The target is a transcriptional regulator from Micrococcales, or possibly one domain of it.

Target sequence: MPELAVNEVLHAPVRLNIMAALASIGPGDRISYSRLQEVLEVTSGNLTSHLRKLEEAGYIHQEKRFVKRSPVTEVRLSKRGLREFDSYIEQLRGFLDGVDECRTQTSGHPHDARTR

Starting minibinder sequence: SSAGEEIFEILYESLKPILDLFLEIRKEREESEEEEESDPSTKDEAIKIALGLVKAVQMFEDFLESVQQ

Co-folded model of the target and the binder:
């Protein structure tokens, strides 16, 4: 029952972190590759691999821009990525609601819950 | 089992508020007519909350897996 997402792309911890970070700043906002690497504390090779997988799934967009004549890659959430992340979050909420019911109906109460 | 119930309670009590806060931040940013956030410290706080949520989820999943053996 701890399966919080059926989407294999979102099951990887680094990819889930990327998606959550992008969702928190909003679909109109971008974050640079270097900033993502800094906050996630991962190697550039690790981050590049995960961003590629997210982009191949259509969950993010990567755009190259220039800042002070240097190329900068910026990342943002796609509309499809937003929908899939929201689906994951709704599954998490549903799981927590079900767990809460379990907490109030522990094994000591199942048969007696009806009248006592 | 009693120790398991206490640990479960602590993790649940951590995860629920973090999820609620994360959703609140997203709702406010999505309902805002801002097209772009120019304040880096506001983005940093939103990101920190998001990373906290994912960490809490992973801790919760790890615990549930260890208890359901």
């Amino acid at each position: 029952m701890p399966e919080l997402a059926v989407n294999e792309v979102l099951h990887a911890p680094v990819r889930l972190n990327i998606m959550a970070a992008l969702a928190s700043i909003g679909p109109g906002d971008r974050i640079s590759y270097s900033r993502l690497q800094e906050v996630l504390e991962v190697t550039s090779g690790n981050l590049t691999s995960h961003l590629r997988k997210l982009e191949e799934a259509g969950y993010i967009h990567q755009e190259k821009r220039f800042v002070k004549r240097s190329p900068v890659t910026e990342v943002r959430l796609s509309k499809r990525g937003l929908r899939e992340f929201d689906s994951y979050i709704e599954q998490l909420r549903g799981f927590l609601d079900g767990v809460d019911e379990c907490r109030t109906q522990t094994s000591g109460h199942p048969h007696d819950a009806r009248t006592r | 089992s009693s120790a398991g119930e206490e640990i479960f309670e602590i993790l649940y009590e951590s995860l629920k508020p973090i999820l609620d806060l994360f959703l609140e931040i997203r709702k406010e940013r999505e309902e805002s007519e801002e097209e772009e956030e120019s304040d880096p410290s506001t983005k940093d706080e939103a990101i920190k909350i998001a990373l906290g949520l994912v960490k809490a989820v992973q801790m919760f999943e790890d615990f549930l897996e260890s208890v359901q053996q």

Every structure and outcome here was computed rather than measured, with each effect judged by comparing predicted interfaces.

The first design made two mutations in the binder, Tyr12Val + Glu33Arg. On the first helix, Tyr12 had lain against the target's Leu96, Val99, Asp100 and Arg103, while Glu33 had no steady partner. Predicted affinity improved, and this design became the parent. Val12 packed only on Val99, and Arg33 brushed the target's Gly26 to Asp29 loop. The binder's Lys16 gained a salt bridge to the target's Asp100, perhaps using room the tyrosine had left, though neither mutation was tested alone.

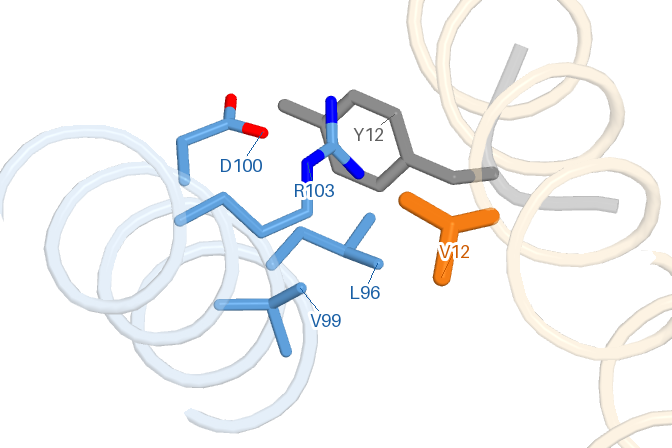
Tyr12Val beside the target's Leu96, Val99, Asp100 and Arg103, with the old side chain in gray, the new one in orange and target residues in blue. In every panel, a dashed line is a polar contact in that particular model; the text goes by what most predictions agree on, which may be fewer bonds.

Next came Leu15His + Arg33Tyr. Leu15 had packed on the target's Leu96, and Arg33 had skimmed the loop. The model expected binding to fall sharply. It could not place the binder with confidence, so there were no new contacts to read. A polar histidine may have been a poor neighbor for Leu96.

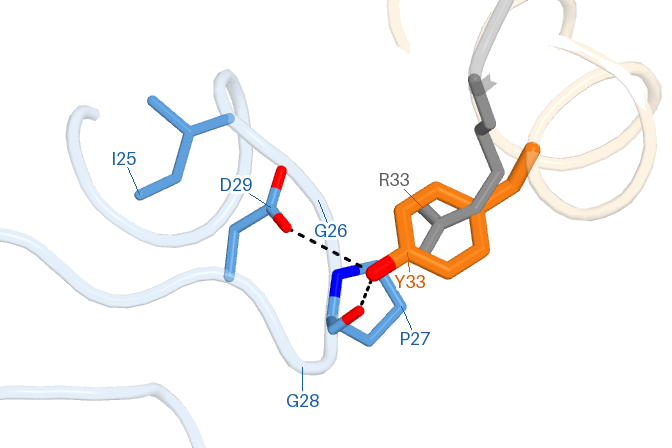
Arg33Tyr with the target's Ile25, Gly26, Pro27, Gly28 and Asp29.

In Arg29Lys + Glu36Pro, the outgoing arginine had packed on the target's Ile25, hydrogen bonded to its backbone and formed a salt bridge with the target's Asp29. Glu36, in the binder's loop, had no lasting contact. According to the prediction, the pair made the binder worse at holding the target. Lys29 kept only the packing, and Pro36 found no partner. Arginine's broad guanidinium group can serve several acceptors at once, which lysine probably could not match.

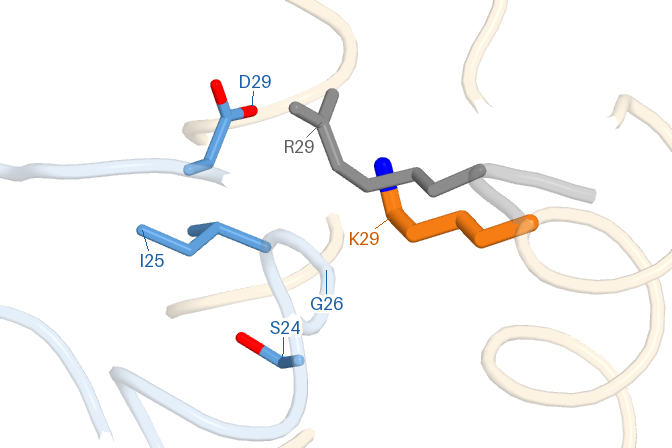
Arg29Lys with the target's Ser24, Ile25, Gly26 and Asp29.

Leu23Ala + Val57Tyr changed one residue on each helix. Leu23 had grazed the target's Ile89 and Arg93, and Val57 its Tyr88 and Leu92. Here the mutations lowered predicted binding drastically, leaving no reliable model of the complex. Tyrosine may have been too large for its spot, or alanine too small to support its neighbors.

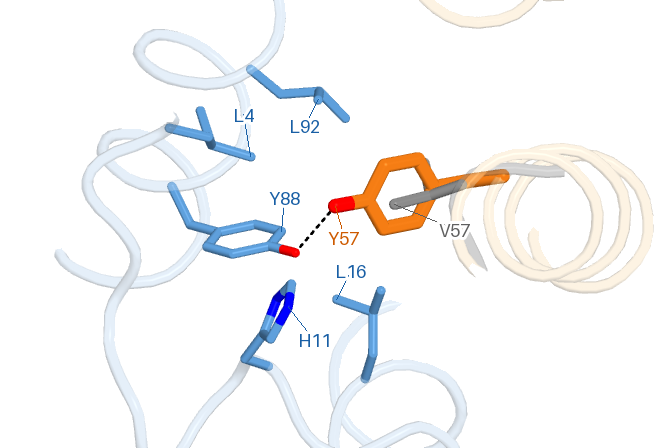
Val57Tyr with the target's Leu4, His11, Leu16, Tyr88 and Leu92.

Glu9Ala replaced a first-helix residue that had formed a salt bridge with the target's Arg103. Predicted binding was on par with that of the parent, which stayed in place. Ala9 hardly reached Arg103, so the bridge seemed dispensable, perhaps because the binder's Glu13 paired with the same arginine.

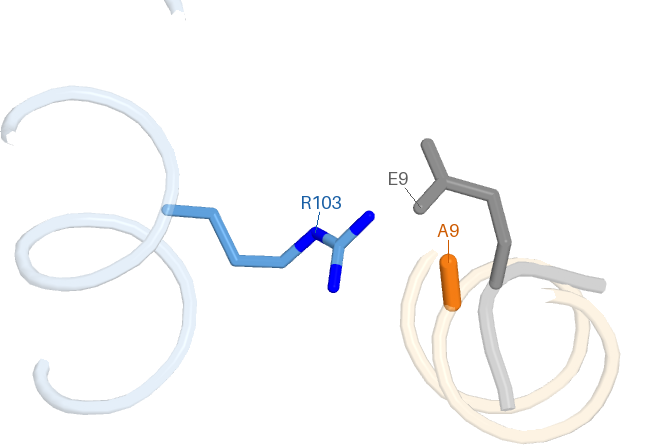
Glu9Ala with the target's Arg103.

Glu61Phe altered a second-helix residue that had made only glancing contact with the target's Leu4, Val6 and Tyr88. This was probably a better binder, and it became the parent. Phe61 packed on the target's Leu4, Val6 and His11, while the binder's Val12 and Leu15 gained packing on Leu96 and Leu92, respectively. An aromatic ring likely suited this largely nonpolar patch better than a carboxylate, which is costly to strip of water.

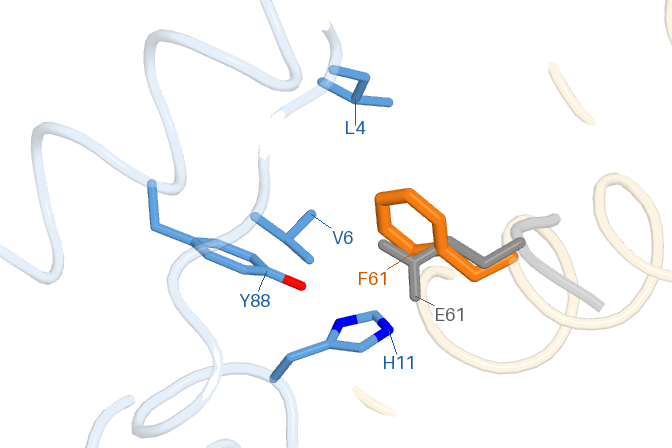
Glu61Phe with the target's Leu4, Val6, His11 and Tyr88.

Leu15Ser + Arg29Leu followed. Leu15 had rested on the target's Leu92 and Leu96, and Arg29 had engaged the backbone of Ser24 and Ile25 as well as the Asp29 side chain. Predicted affinity was severely compromised. Ser15 scarcely met Leu96, and Leu29 merely packed on Ser24. A polar residue at a greasy site and a greasy residue at a polar site could each have contributed.

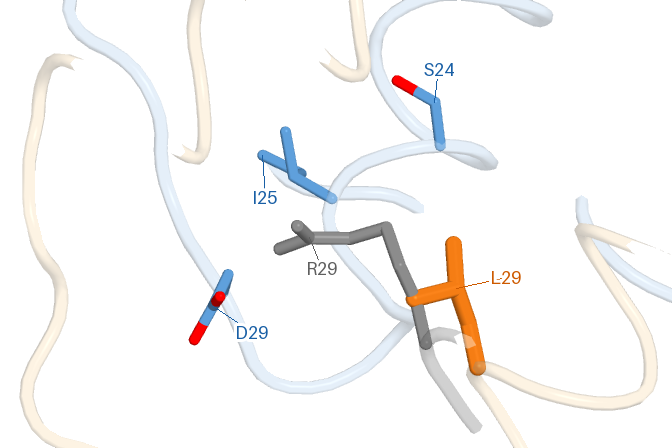
Arg29Leu with the target's Ser24, Ile25 and Asp29.

For Leu23Tyr + Lys43Arg, the old leucine had lightly touched the target's Ile89 and Arg93, and the lysine, on the second helix, had packed on its Ile25 and Asp29. The model expected binding to drop steeply. Tyr23 only brushed Arg93, and Arg43 kept just Ile25. The binder's Arg26 and Ala46 lost hydrogen bonds to the target's Ala23 and Ser24, suggesting that the bulkier side chains had disturbed the fit.

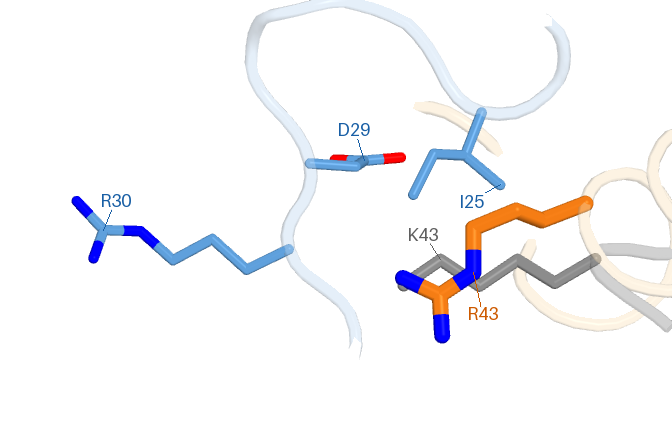
Lys43Arg with the target's Ile25, Asp29 and Arg30.

Glu37Tyr + Val54Met changed a loop residue with no steady contact and a second-helix valine that sat on the target's Leu16 and Asn17. By the prediction, the binder became worse at holding the target. Tyr37 grazed the target's Ile25 and Asp29, and Met54 traded Asn17 for Ala20. The binder's Leu15 and Phe22 each lost a contact, so the longer methionine may have shifted the helices.

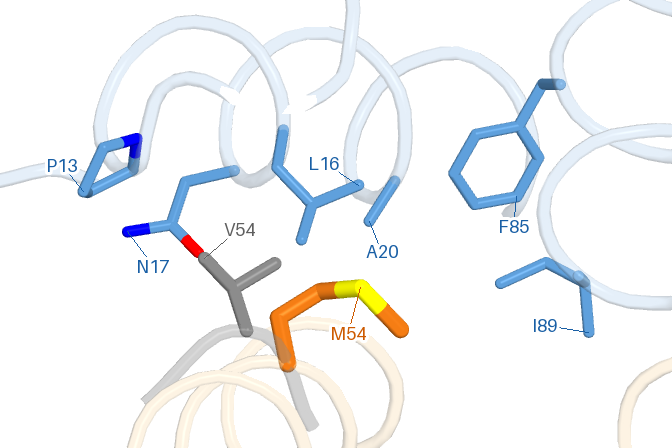
Val54Met with the target's Pro13, Leu16, Asn17, Ala20, Phe85 and Ile89.

Glu9Gln + Glu37Asp revisited Glu9, the partner of the target's Arg103, and the unengaged Glu37. These mutations kept predicted binding steady and were not carried forward. Gln9 lay against Arg103 without a salt bridge, and Asp37 remained free. As with alanine, the charge at position 9 appeared to matter little.

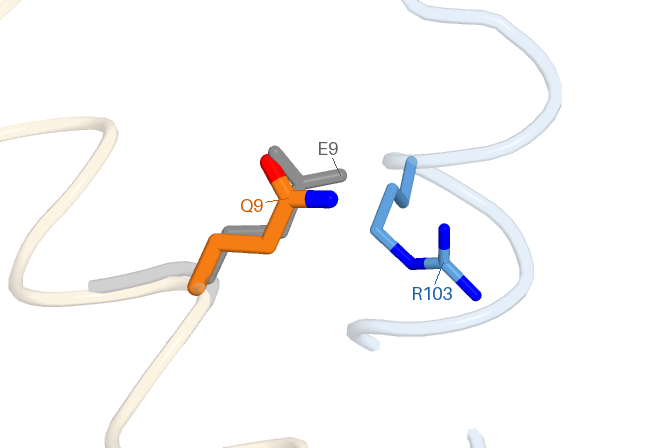
Glu9Gln with the target's Arg103.

In Leu23Met + Leu53Phe, both binder leucines had been just within reach of the target's Ile89, and Leu23 also of Arg93. Modelled binding matched that of the parent, which was retained. Met23 touched the same residues just as lightly, and Phe53 packed on the target's Ile89 and Leu92. Methionine seemed a fair stand-in for leucine, but the ring's extra contact brought no evident benefit.

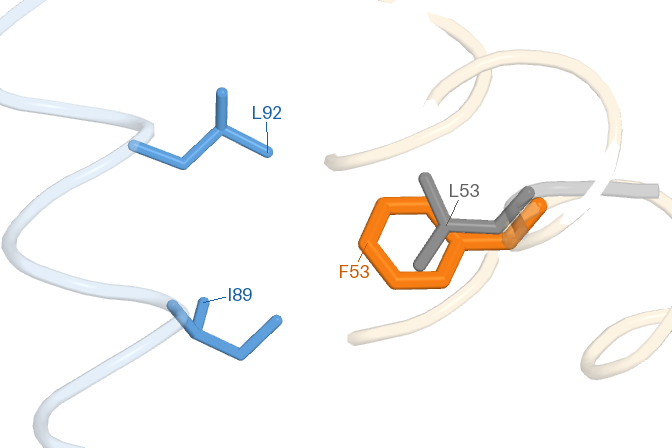
Leu53Phe with the target's Ile89 and Leu92.

Val54Asn + Gln58Lys changed successive turns of the second helix, where Val54 had packed on the target's Leu16 and Asn17 and Gln58 on its Pro13. The result was probably a much worse binder. Asn54 kept its packing and hydrogen bonded to Asn17 and the Leu16 backbone, and Lys58 stayed on Pro13. The new bonds may not have repaid the cost of burying polar groups against a nonpolar surface.

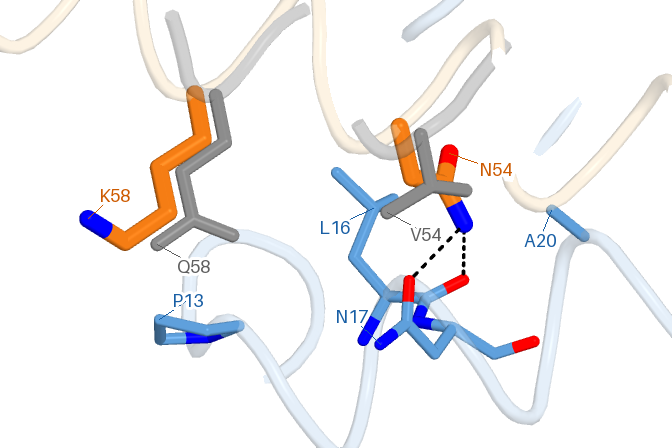
Val54Asn + Gln58Lys with the target's Pro13, Leu16, Asn17 and Ala20.

Leu15Phe + Asp44Thr replaced the leucine on the target's Leu92 and Leu96 and a second-helix aspartate that formed a salt bridge with its Arg35. Predicted affinity suffered badly. Phe15 kept only Leu96, and Thr44 made a hydrogen bond to Arg35 in place of the bridge. Either a poorly fitting ring or the missing charge could have been responsible.

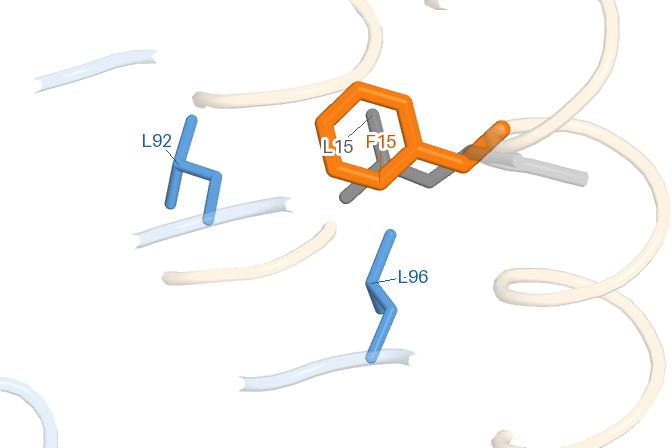
Leu15Phe with the target's Leu92 and Leu96.

Arg26Tyr + Lys43Met exchanged two basic residues. Arg26 had bonded to the target's Ala23 backbone and paired with its Asp86, while Lys43 had lain on its Ile25 and Asp29. The model expected a large fall in binding. Tyr26 packed on Ala23, Leu82 and Asp86, with a hydrogen bond to Asp86, and Met43 kept only Ile25. The binder's Arg29 also lost its salt bridge and its bond to Ile25. Positive charge near the two target aspartates was likely hard to replace.

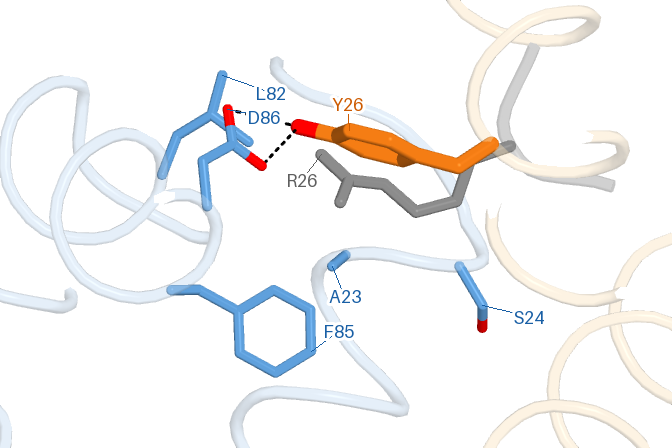
Arg26Tyr with the target's Ala23, Ser24, Leu82, Phe85 and Asp86.

Leu15Phe + Lys43Arg recombined two earlier mutations, at the residues facing the target's Leu92 and Leu96 and its Ile25 and Asp29. According to the prediction, this made the binder far worse at holding the target. Phe15 again lost Leu92, while Arg43 gave up Asp29 and bonded to the backbone of the target's Arg30. Both mutations had now appeared in two poor designs, casting suspicion on each without isolating either.

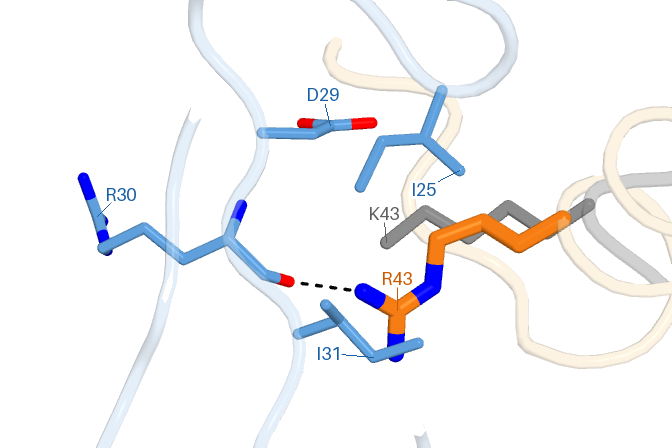
Lys43Arg with the target's Ile25, Asp29, Arg30 and Ile31.

In Leu19Phe + Val54Ala, the first-helix leucine had packed on the target's Ile89 and Arg93, and the valine on its Leu16 and Asn17. The pair lowered predicted binding greatly. Phe19 spread onto Leu92 and Leu96, and Ala54 kept the valine's partners, but the binder's Leu15 lost Leu92. The ring may have crowded its neighbor, and alanine may have underfilled its site.

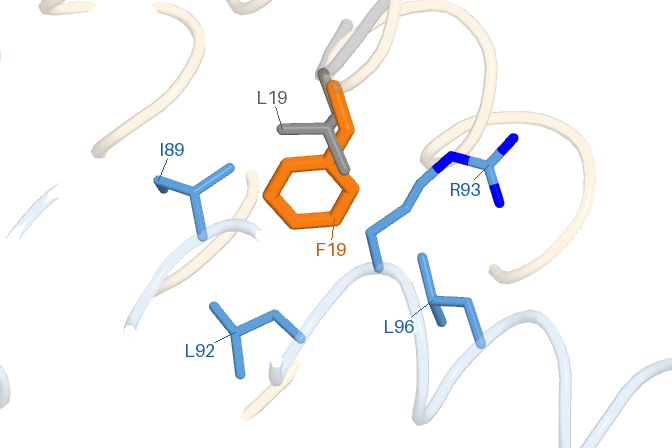
Leu19Phe with the target's Ile89, Leu92, Arg93 and Leu96.

Arg29Lys + Leu53Tyr changed the arginine bonded to the target's Ser24, Ile25 and Asp29, along with the leucine that skimmed Ile89. Predicted binding was weaker than the parent's. Lys29 only grazed Ser24, and Tyr53 made no stable contact. As before, lysine did not reproduce the arginine's polar bonds, a plausible cause of the decline.

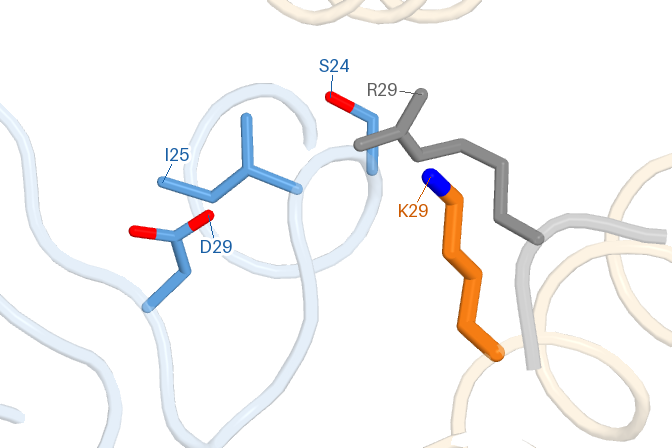
Arg29Lys with the target's Ser24, Ile25 and Asp29.

Gln58Phe + Phe60Leu altered the far end of the second helix, where Gln58 had rested on the target's Pro13 and Phe60 on its Phe95. The model rated this a probably better binder, and it became the parent. Phe58 packed across the target's His11, Ala12, Pro13 and Leu16, while Leu60 barely reached Phe95. Broader nonpolar coverage at position 58 was the likelier source of the gain, though the mutations were not separated.

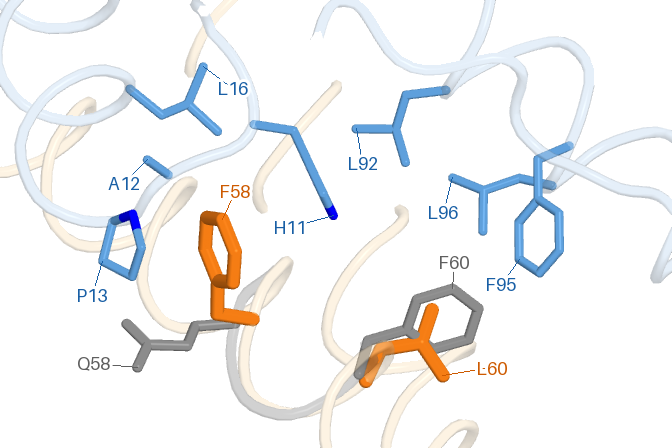
Gln58Phe + Phe60Leu with the target's His11, Ala12, Pro13, Leu16, Leu92, Phe95 and Leu96.

Glu45Arg + Leu53Phe changed a second-helix glutamate with no steady partner and the leucine at the edge of the target's Ile89. Predicted affinity was essentially unaltered, and the parent was kept. Arg45 found no partner either. Phe53 again packed on the target's Ile89 and Leu92, but the binder's Leu19 lost Leu92, so the ring may only have redistributed the packing.

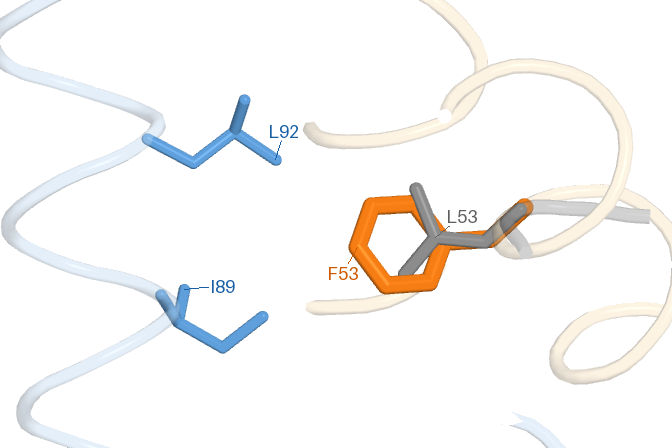
Leu53Phe with the target's Ile89 and Leu92.

The best design overall carried Tyr12Val + Glu33Arg + Gln58Phe + Phe60Leu + Glu61Phe. It was predicted to bind far better than the starting binder, with a confidently modelled interface.

Final sequence: SSAGEEIFEILVESLKPILDLFLEIRKEREESREEEESDPSTKDEAIKIALGLVKAVFMLFDFLESVQQ

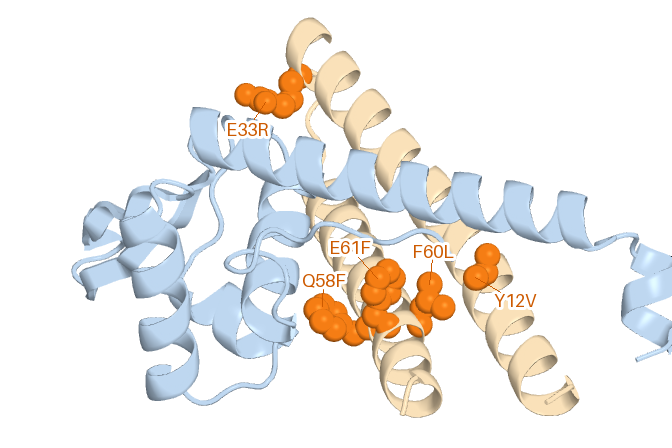
The final complex, with the target in pale blue, the binder in pale orange and side chains that differ from the start as orange spheres.

Against this target, the predictions favor aromatic rings at binder positions 58 and 61. In the final model, Phe58 covered the target's His11 to Pro13 and Leu16, and Phe61 met its Leu4, His11, Leu92 and Phe95. Only the gain from Phe61 was shown in isolation. Deeper in the interface, they favor keeping medium-sized aliphatic residues: Leu15 and Leu19 on the target's Ile89 to Leu96 face, and Val54 on its Leu16 and Asn17. Larger, smaller and polar replacements among these all fared worse, though always alongside a second mutation. The binder's Phe22, Ile47 and Leu51 also supplied packing but were never varied.

On the polar side, the predictions favor Arg26 facing the target's Asp86, Arg29 facing its Asp29 and nearby backbone, Lys43 beside its Ile25, and Asp44 opposite its Arg35, again on evidence from paired mutations. Valine at position 12 with arginine at 33 was preferred to the starting pair, while Glu9 could lose its charge with little predicted effect. The changes to avoid are trading Arg29 for lysine, stripping positive charge from the residues near the target's aspartates, and adding bulk or polarity at positions 15 and 54, even when the new side chain offers extra contacts.